Designing a minibinder against the ribosomal silencing factor RsfS

The surface of bacterial RsfS that the binder covers combines exposed strands, the loops beside them and a short helical stretch, presenting aromatic and aliphatic side chains among charged ones. The binder, an 88-residue miniprotein, meets it mainly through its second, third and fourth helices and the loop between the second and third. All structures and effects on binding described here are computed estimates that no experiment has tested.

Target sequence: MTIEPEAVAEALAAAALSLNATDVVILDMRELVDYTDLFVLCTARNRRHVQAMADEIRQIGKRELDLPCAGIEGLPAARWVLVDFESVVVHIFDAPLRAFYNLDGLWADAPRLEIPQVEGSAEDKDERFPEPFGA

Starting binder sequence: DEEEEEEEEEEFEEEVEEYFDEEDIEEFAEDLSHFSDKTLQRMIKMYKKNAKLAKKNGKDSFERAIILFIFLAARKAYRAKEAEERKR

Here is the predicted structure of the unmutated complex.
């Protein structure tokens, strides 16, 4: 049973969101490259976060999608990491790298797909209720 | 055709110099050296094509310079790896 590339990308983007990635985007690359269908772009806060995301995304692909990755590249530097699922390539950026080189403009011509809405992804909003101190 | 390609790449280098110097390219090429030869070849092809399209579509000079910068860094990383393999 072959899962559609769009469903793969949506699941991997949701995984990135659940791992606290920012700037998550799914790009349709079929008219721009000949080796994959879709990119999932995401940003981690720092290199350690990039490494953790790469490992967890690999595991989620295998565990939840029955889709082992073909390879991971960009380690150990962890400034720009690729997790290759053949029909989908996940790009994980260290936040300083993405901001410094203004990399968001690189794929402006690629059509963008809808990002899945992850329930409970409003963790940024729980700051309204700071953790109570012990009574 | 190689002569045309070489002239085209020299034009790219001139366009990048306004925003990035050679040290910037070398530094980024080191970051990219962790990618496989296959991935670097894919990057070189994609970013060279994107740079040509950006010029044809009239994108601003900074956006085009970023695309060319990545192309040049990827090419430098790939050529450095190829040279090491041939040196023994």
């Amino acid at each position: 049973m072959t899962i559609e590339p769009e469903a793969v990308a949506e699941a991997l983007a949701a995984a990135a969101l659940s791992l606290n990635a920012t700037d998550v985007v799914i790009l349709d690359m079929r008219e721009l490259v000949d080796y994959t269908d879709l990119f999932v772009l995401c940003t981690a806060r720092n290199r350690r976060h990039v490494q953790a995301m790469a490992d967890e995304i690999r595991q989620i692909g295998k565990r939840e999608l029955d889709l082992p990755c073909a390879g991971i590249e960009g380690l150990p530097a962890a400034r720009w990491v690729l997790v290759d699922f053949e029909s989908v390539v996940v790009h994980i950026f260290d936040a300083p790298l993405r901001a410094f080189y203004n990399l968001d403009g690189l794929w402006a011509d690629a059509p963008r797909l809808e990002i899945p809405q992850v329930e409970g992804s409003a963790e940024d909003k729980d700051e309204r209720f700071p953790e109570p101190f012990g009574a | 055709d190689e002569e045309e390609e070489e002239e085209e790449e020299e034009e790219f280098e001139e366009e990048v110099e306004e925003y990035f110097d050679e040290e910037d390219i070398e530094e980024f090429a080191e970051d990219l050296s962790h990618f496989s030869d296959k991935t670097l070849q894919r990057m070189i092809k994609m970013y060279k094509k994107n740079a040509k399209l950006a010029k044809k579509n009239g994108k601003d000079s900074f956006e085009r310079a970023i695309i060319l910068f990545i192309f040049l860094a990827a090419r430098k990383a790939y050529r450095a790896k190829e040279a090491e393999e041939r040196k023994r």

Each trial makes several substitutions in the binder and is compared with the working design, the best obtained up to that point.

Trial 1 combines H34F in helix 2 with I70L in helix 4. The histidine lies against target G74 and A77, the isoleucine against target L106. Predicted binding is essentially unchanged, so the starting sequence remains the working design. F34 adds target P76, L70 adds target L103, and binder M46 reaches target W107, but this extra nonpolar contact brings no evident gain.

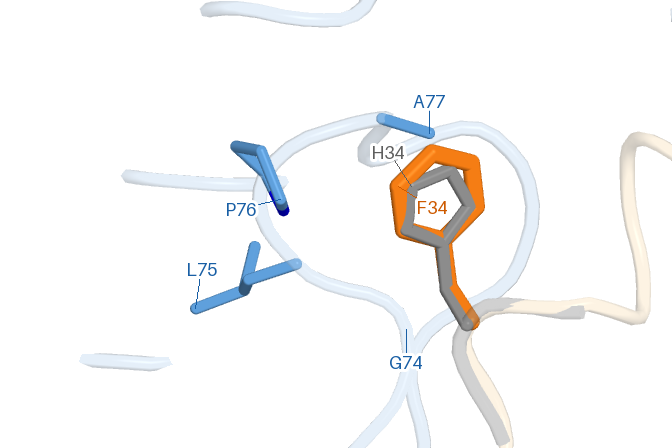
H34F beside target G74, L75, P76 and A77, with the old side chain gray, the new one orange and target residues blue. The close-ups each come from a single predicted structure, whose polar contacts are dashed; the text follows the consensus of the predictions, so the two can differ.

Trial 2 makes S36H and R42Y. Loop residue S36 hydrogen bonds to target E73 through both backbone and side chain, while R42 in helix 3 rests on target Y35. The variant is predicted to bind worse. H36 only grazes E73, Y42 finds no lasting partner, and the binder shifts on the surface. Losing the serine's hold on the carboxylate is a plausible cause, though the tyrosine may share responsibility.

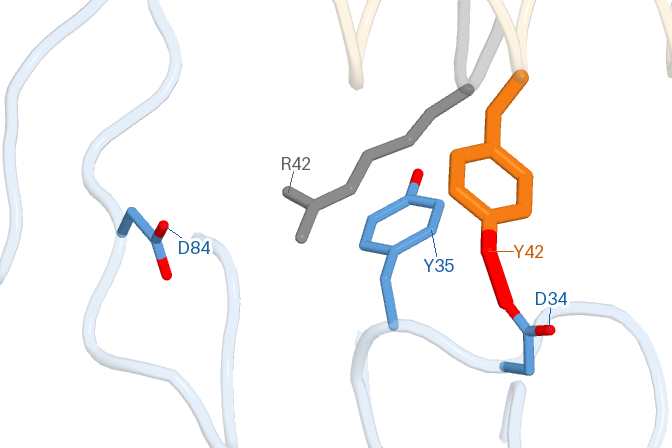
R42Y with target D34, Y35 and D84.

Trial 3 introduces F20Y, D31V, F35A and Y47H. F20 has no regular target partner, D31 forms a salt bridge with target R79, and Y47 touches target L106. F35, in the loop after helix 2, lies against target E73, G74, W80 and L82. This design comes out far behind in the prediction, with no reliable placement on the target. Removing the well-surrounded ring at 35 is the likeliest explanation, although the substitutions cannot be separated.

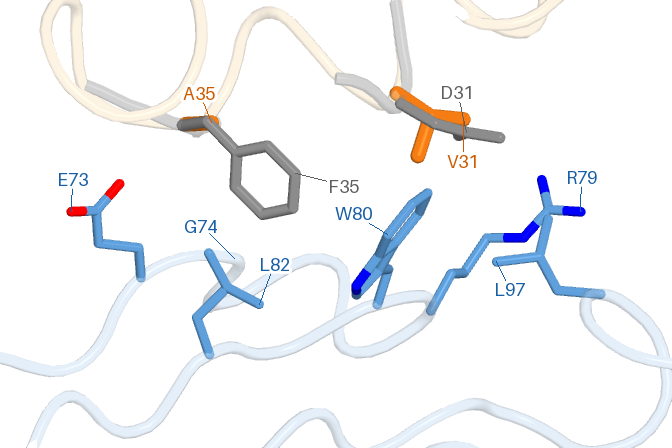
F35A and D31V overlaid on the working design's pose, near target E73, G74, R79, W80, L82 and L97.

In trial 4, D31I replaces the aspartate paired with target R79, and I66L alters a helix 4 residue touching target N102. The pair is predicted to bind better, and the variant becomes the working design. I31 keeps contact with R79 and reaches target L97, while L66 settles against target G105 and L106. Binder F28 also gains target L103, and binder H34 a backbone hydrogen bond with target G74. Broader nonpolar contact appears to outweigh the lost salt bridge.

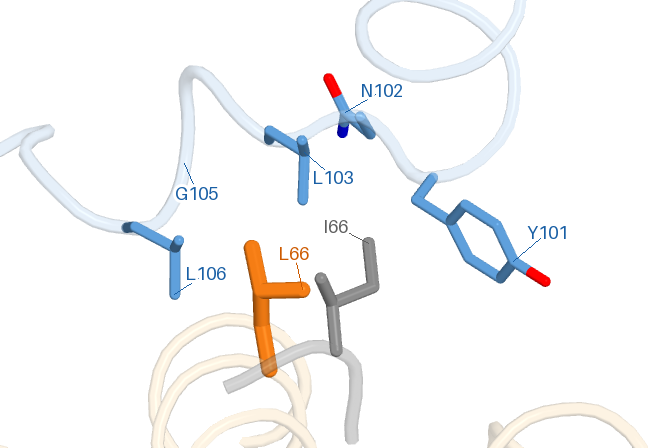
I66L among target Y101, N102, L103, G105 and L106.

Trial 5 pairs F35G, at the ring lying against target W80 and L82, with K59H, at a loop position that currently has no consistent target contact. The prediction puts it far behind and yields no dependable complex. Glycine would leave the ring's space empty and loosen the loop, which strengthens the inference that position 35 anchors the binder.

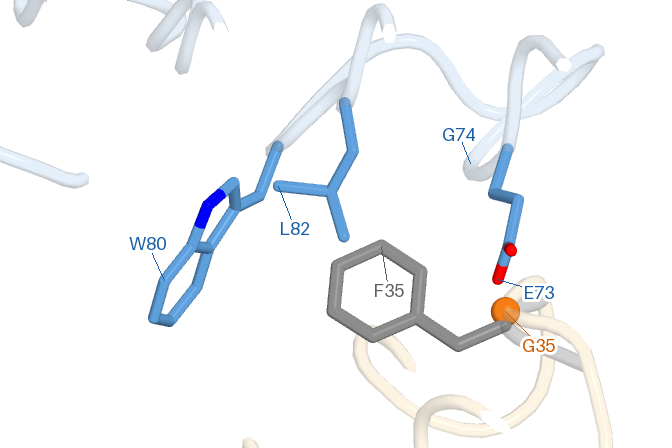
F35G overlaid on the working design's pose, with target E73, G74, W80 and L82.

Trial 6 makes L66Q and I67L in helix 4, where L66 meets target G105 and L106, and I67 only brushes L106. The prediction is about level, and the working design stands. Q66 hydrogen bonds to target N102 while L67 moves against L106, so the neighbor may take over the nonpolar role that position 66 gives up.

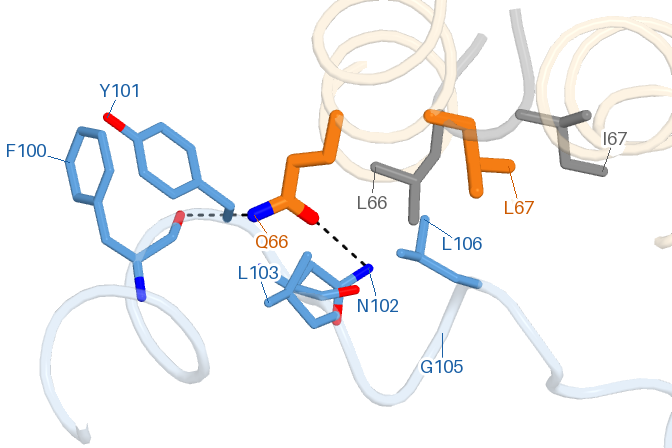
L66Q and I67L beside target Y101, N102, L103, G105 and L106.

Trial 7 brings together E27K, I31D, L32A and T39Q. In helix 2, E27 is at the margin of target R79 and Y101, I31 touches target R79 and L97, and binder L32 touches target W80. T39 in helix 3 hydrogen bonds to target E73. The variant is predicted to bind far worse. Q39 gains a hydrogen bond to target D84, but K27 and A32 have no stable partners, D31 scarcely reaches R79, and binder F28 loses target L97 and L103. The new polar link probably cannot repay the weakened face of helix 2.

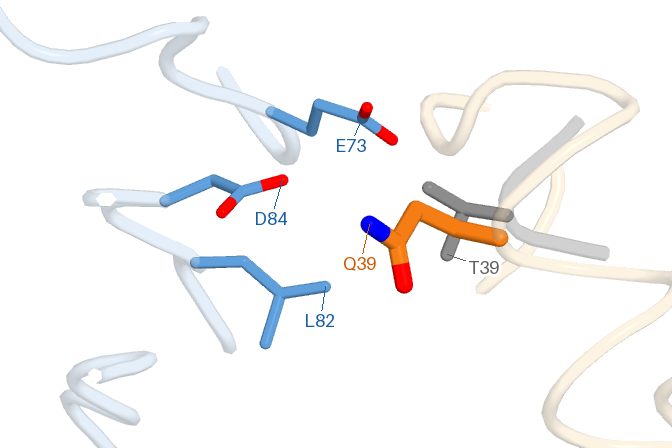
T39Q with target E73, L82 and D84.

Trial 8 combines I67L with I70Q. The first isoleucine lies at the edge of target L106 and the second directly against it. Predicted binding neither improves nor declines appreciably, and the pair is not retained. L67 again covers L106, Q70 hydrogen bonds to the backbone of target Y101, and binder F28 loses target L103. Helix 4 seems to tolerate a polar residue when a neighbor covers L106.

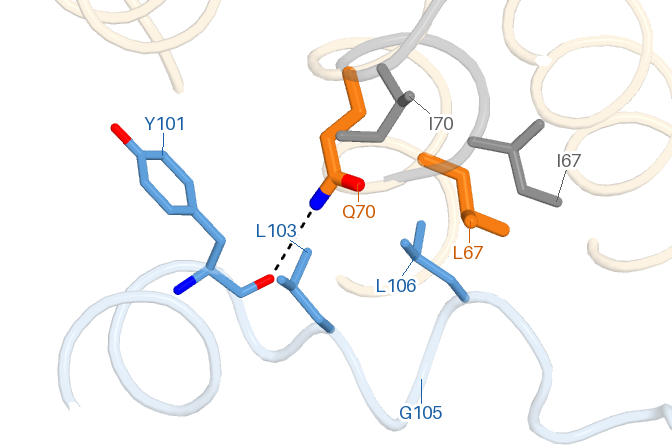
I70Q and I67L near target Y101, L103, G105 and L106.

Trial 9 applies R42Y, at the arginine resting on target Y35, and L66F, at the leucine against target G105 and L106. It comes out behind in the prediction. Y42 keeps the contact with Y35, whereas F66 lies against target Y101, N102 and L103. Leaving L106 may be costly, but R42Y also appears in trial 2 and is equally suspect.

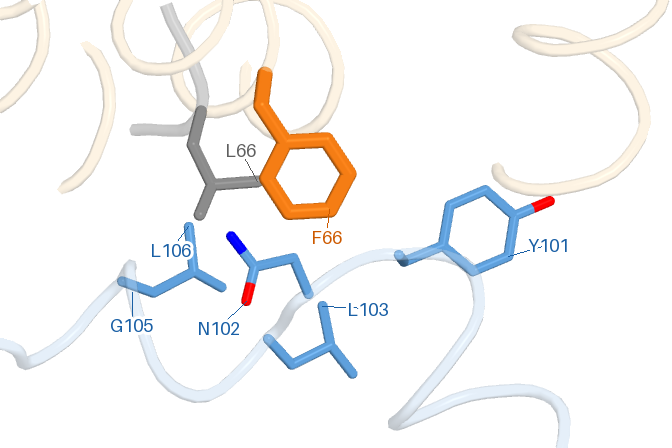
L66F with target Y101, N102, L103, G105 and L106.

Trial 10 makes D24Q, F28M, H34F and F35Y. D24 touches target Y101, and F28 spans target W80, L97, Y101 and L103. H34 lies over target G74 and A77, bonded to the G74 backbone, and F35 sits against target W80 and L82. The variant comes out ahead in the prediction, and all four substitutions enter the working design. Binder Y35 keeps the ring's contacts and adds a hydrogen bond to the W80 backbone. F34 gains target P76 but loses the backbone bond, Q24 stays on Y101, and M28 retains only W80 and Y101. A hydroxyl securing an already well-fitted ring is an attractive explanation, though its effect is not isolated.

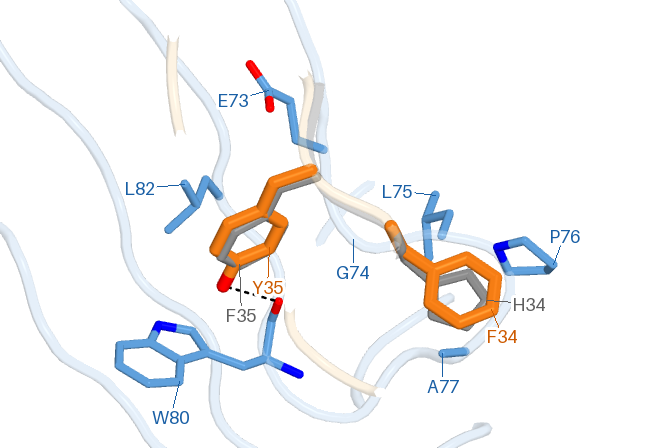
F35Y and H34F against target E73, G74, P76, A77, W80 and L82.

In trial 11, L32I changes a binder leucine lying against target W80, and R42L changes the arginine beside target Y35. The prediction shows little difference, so neither is adopted. L42 maintains its contact, suggesting that a positive charge is dispensable there. I32 and binder Y35 both draw away from W80 while binder F34 gains target L75, and the contacts do not make clear why this costs so little.

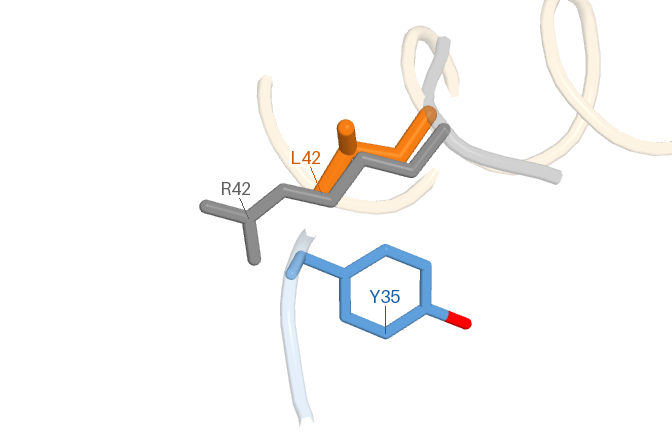
R42L beside target Y35.

Trial 12 introduces F20N and Y35K. F20 now touches target Y101, and binder Y35 both lies against target W80 and bonds to its backbone. The design is predicted to bind far worse, and no trustworthy binding arrangement emerges. A flexible, charged lysine is probably a poor replacement for a flat ring in this site. Alanine, glycine and lysine at 35 all accompany the same result, though always with other substitutions.

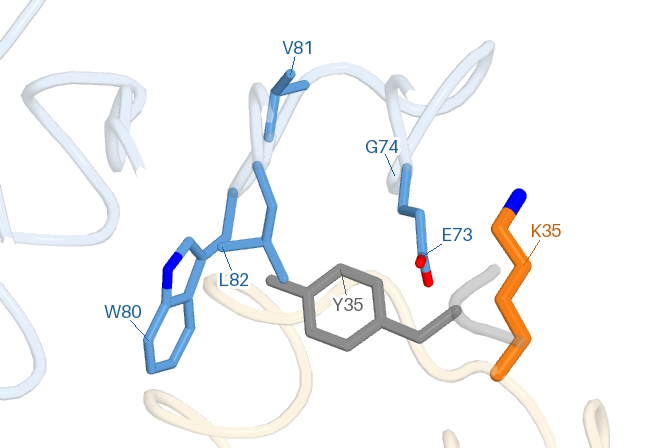
Y35K overlaid on the working design's pose, with target E73, G74, W80, V81 and L82.

Trial 13 makes Y47F and N50L in helix 3. Y47 hydrogen bonds to target W107, and N50 makes only glancing contact with target L32. The variant is predicted to bind better and is carried forward as the working design. F47 lies against target L106 and W107, and L50 against target L32 and W107. Binder M46 gains target F39 and W107, and binder M43 gains target W80. Together the substitutions appear to close a hydrophobic cluster around W107 that is worth more than the hydrogen bond.

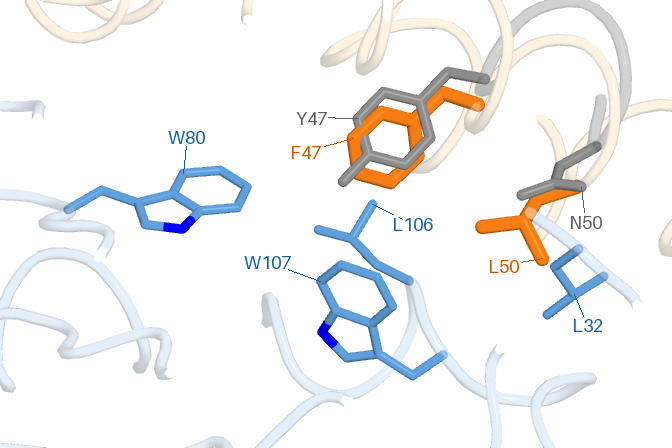
Y47F and N50L with target L32, W80, L106 and W107.

Trial 14 combines the reversions M28F, Y35F and F47Y with R42A. M28 touches target W80 and Y101, binder Y35 bonds to the W80 backbone, F47 touches target L106 and W107, and R42 meets target Y35. In the prediction this variant falls far behind. F28 regains target L97 and A42 keeps its partner, but F35 lacks the hydrogen bond, Y47 and binder M46 lose W107, and binder Q24 and E27 lose interactions with Y101. The pattern suggests that a hydroxyl suits position 35 but not 47, without proving either point.

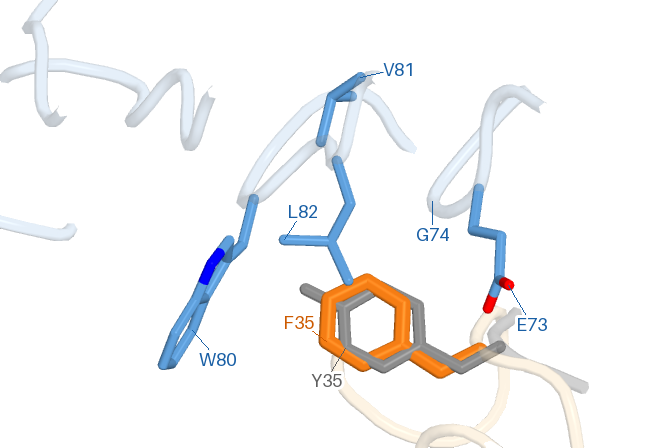
Y35F with target E73, G74, W80, V81 and L82.

Trial 15 tests L53M and F62M, at residues that only skim the target, L53 near target L32 and D109, and F62 near target N102. Predicted binding stays about the same, and the working design is kept. M53 reaches L32, M62 makes no persistent contact, and binder A54 loses its backbone hydrogen bond to D109. These small peripheral changes may offset one another.

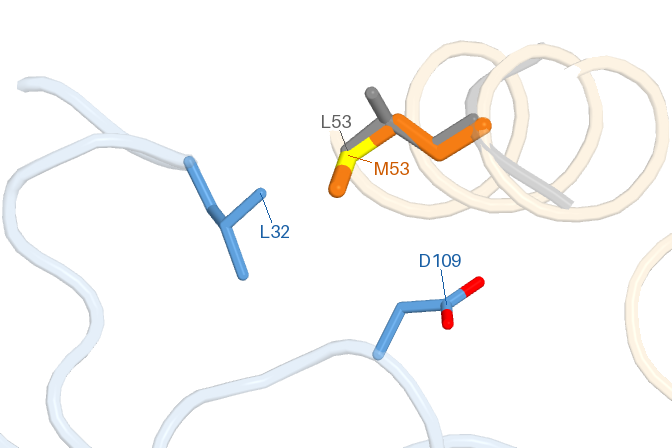
L53M near target L32 and D109.

Trial 16 pairs L50Y, at the leucine between target L32 and W107, with F62T, at the ring just reaching target N102. Binding is predicted to be worse. T62 has no regular partner. Y50 keeps L32 and bonds to the backbone of target D109 but leaves W107, as does binder M46, while binder M43 loses target W80. The larger, more polar side chain seems to disturb the cluster that leucine completes.

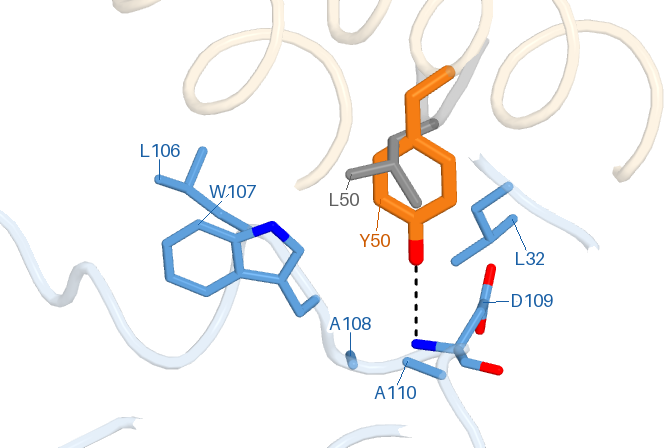
L50Y with target L32, L106, W107, A108 and D109.

Trial 17 makes A54M in helix 3 and F69Y in helix 4. The backbone of A54 hydrogen bonds to target D109, and F69 rests on target Y101. The pair comes out behind in the prediction. Y69 adds a hydrogen bond to Y101, but M54 only brushes target A108 and D109, binder M46 and L50 lose target W107, and binder Q24 loses Y101. The longer side chain at 54 may hold helix 3 away from the surface.

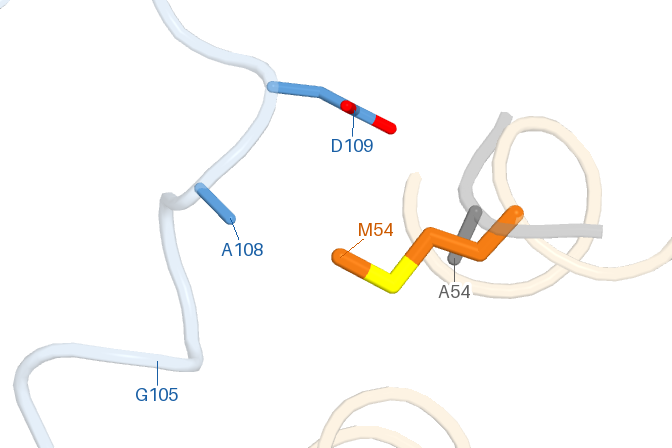
A54M beside target G105, A108 and D109.

Trial 18 introduces E27Y, R42M, L50I and I70V. E27 hydrogen bonds to target Y101, R42 touches target Y35, L50 touches target L32 and W107, and I70 touches target W80 and L106. This combination is predicted to bind worse. M42 and V70 keep their partners, and Y27 stays on Y101 without the hydrogen bond. I50 and binder M46 lose W107, and binder A54 and N57 lose their bonds to target D109. Isoleucine's branching near the backbone may prevent the fit that leucine achieves.

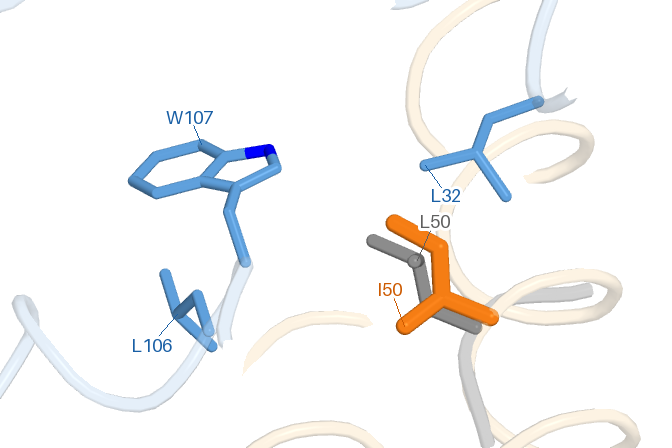
L50I with target L32, L106 and W107.

Trial 19 combines R42Y, beside target Y35, with F47W, at the ring against target L106 and W107. It comes out far behind in the prediction. Y42 preserves its contact and W47 adds target W80, yet binder M46 and L50 lose W107 and binder A54 loses its bond to target D109. The bulky indole probably pushes its neighbors off the target, although tyrosine at 42 accompanies a decline each time it appears.

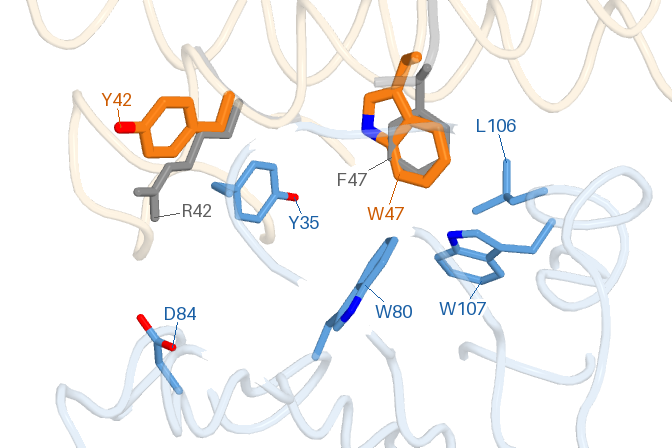
F47W and R42Y with target Y35, W80, D84, L106 and W107.

The best design overall is that of trial 13, carrying D24Q, F28M, D31I, H34F, F35Y, Y47F, N50L and I66L. Its interface is modeled with confidence, and it is predicted to bind far better than the starting design.

Final binder sequence: DEEEEEEEEEEFEEEVEEYFDEEQIEEMAEILSFYSDKTLQRMIKMFKKLAKLAKKNGKDSFERALILFIFLAARKAYRAKEAEERKR

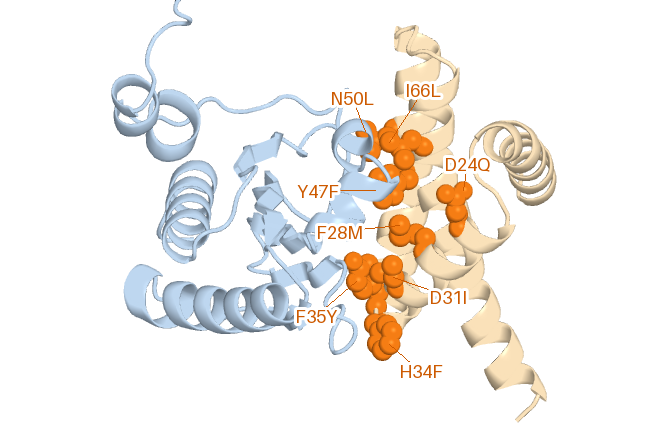
The final complex, with the target pale blue, the binder pale orange and side chains that differ from the start as orange spheres.

The predictions favor a binder that covers both target W80 and target W107. At the first site they favor an aromatic ring at binder position 35, preferably a tyrosine that can bond to the W80 backbone, supported by nonpolar residues at 28, 31 and 32. Nearby, binder S36 and T39 offer small hydrogen-bonding side chains to target E73. At the second site they favor phenylalanine at 47 and leucine at 50 alongside binder M46, with a small residue at 54 where the backbone meets target D109. Helix 4 appears more permissive, provided that nonpolar side chains among positions 66, 67 and 70 cover target L106.

Since every trial changes several residues, the cautions are likewise inferences. The predictions disfavor removing the ring at 35, stripping nonpolar side chains from helix 2, placing tyrosine at 42, and adding bulk or polarity at 47 and 50. Above all, they disfavor gaining a contact or hydrogen bond at the price of loosening the fit around target W80 or W107.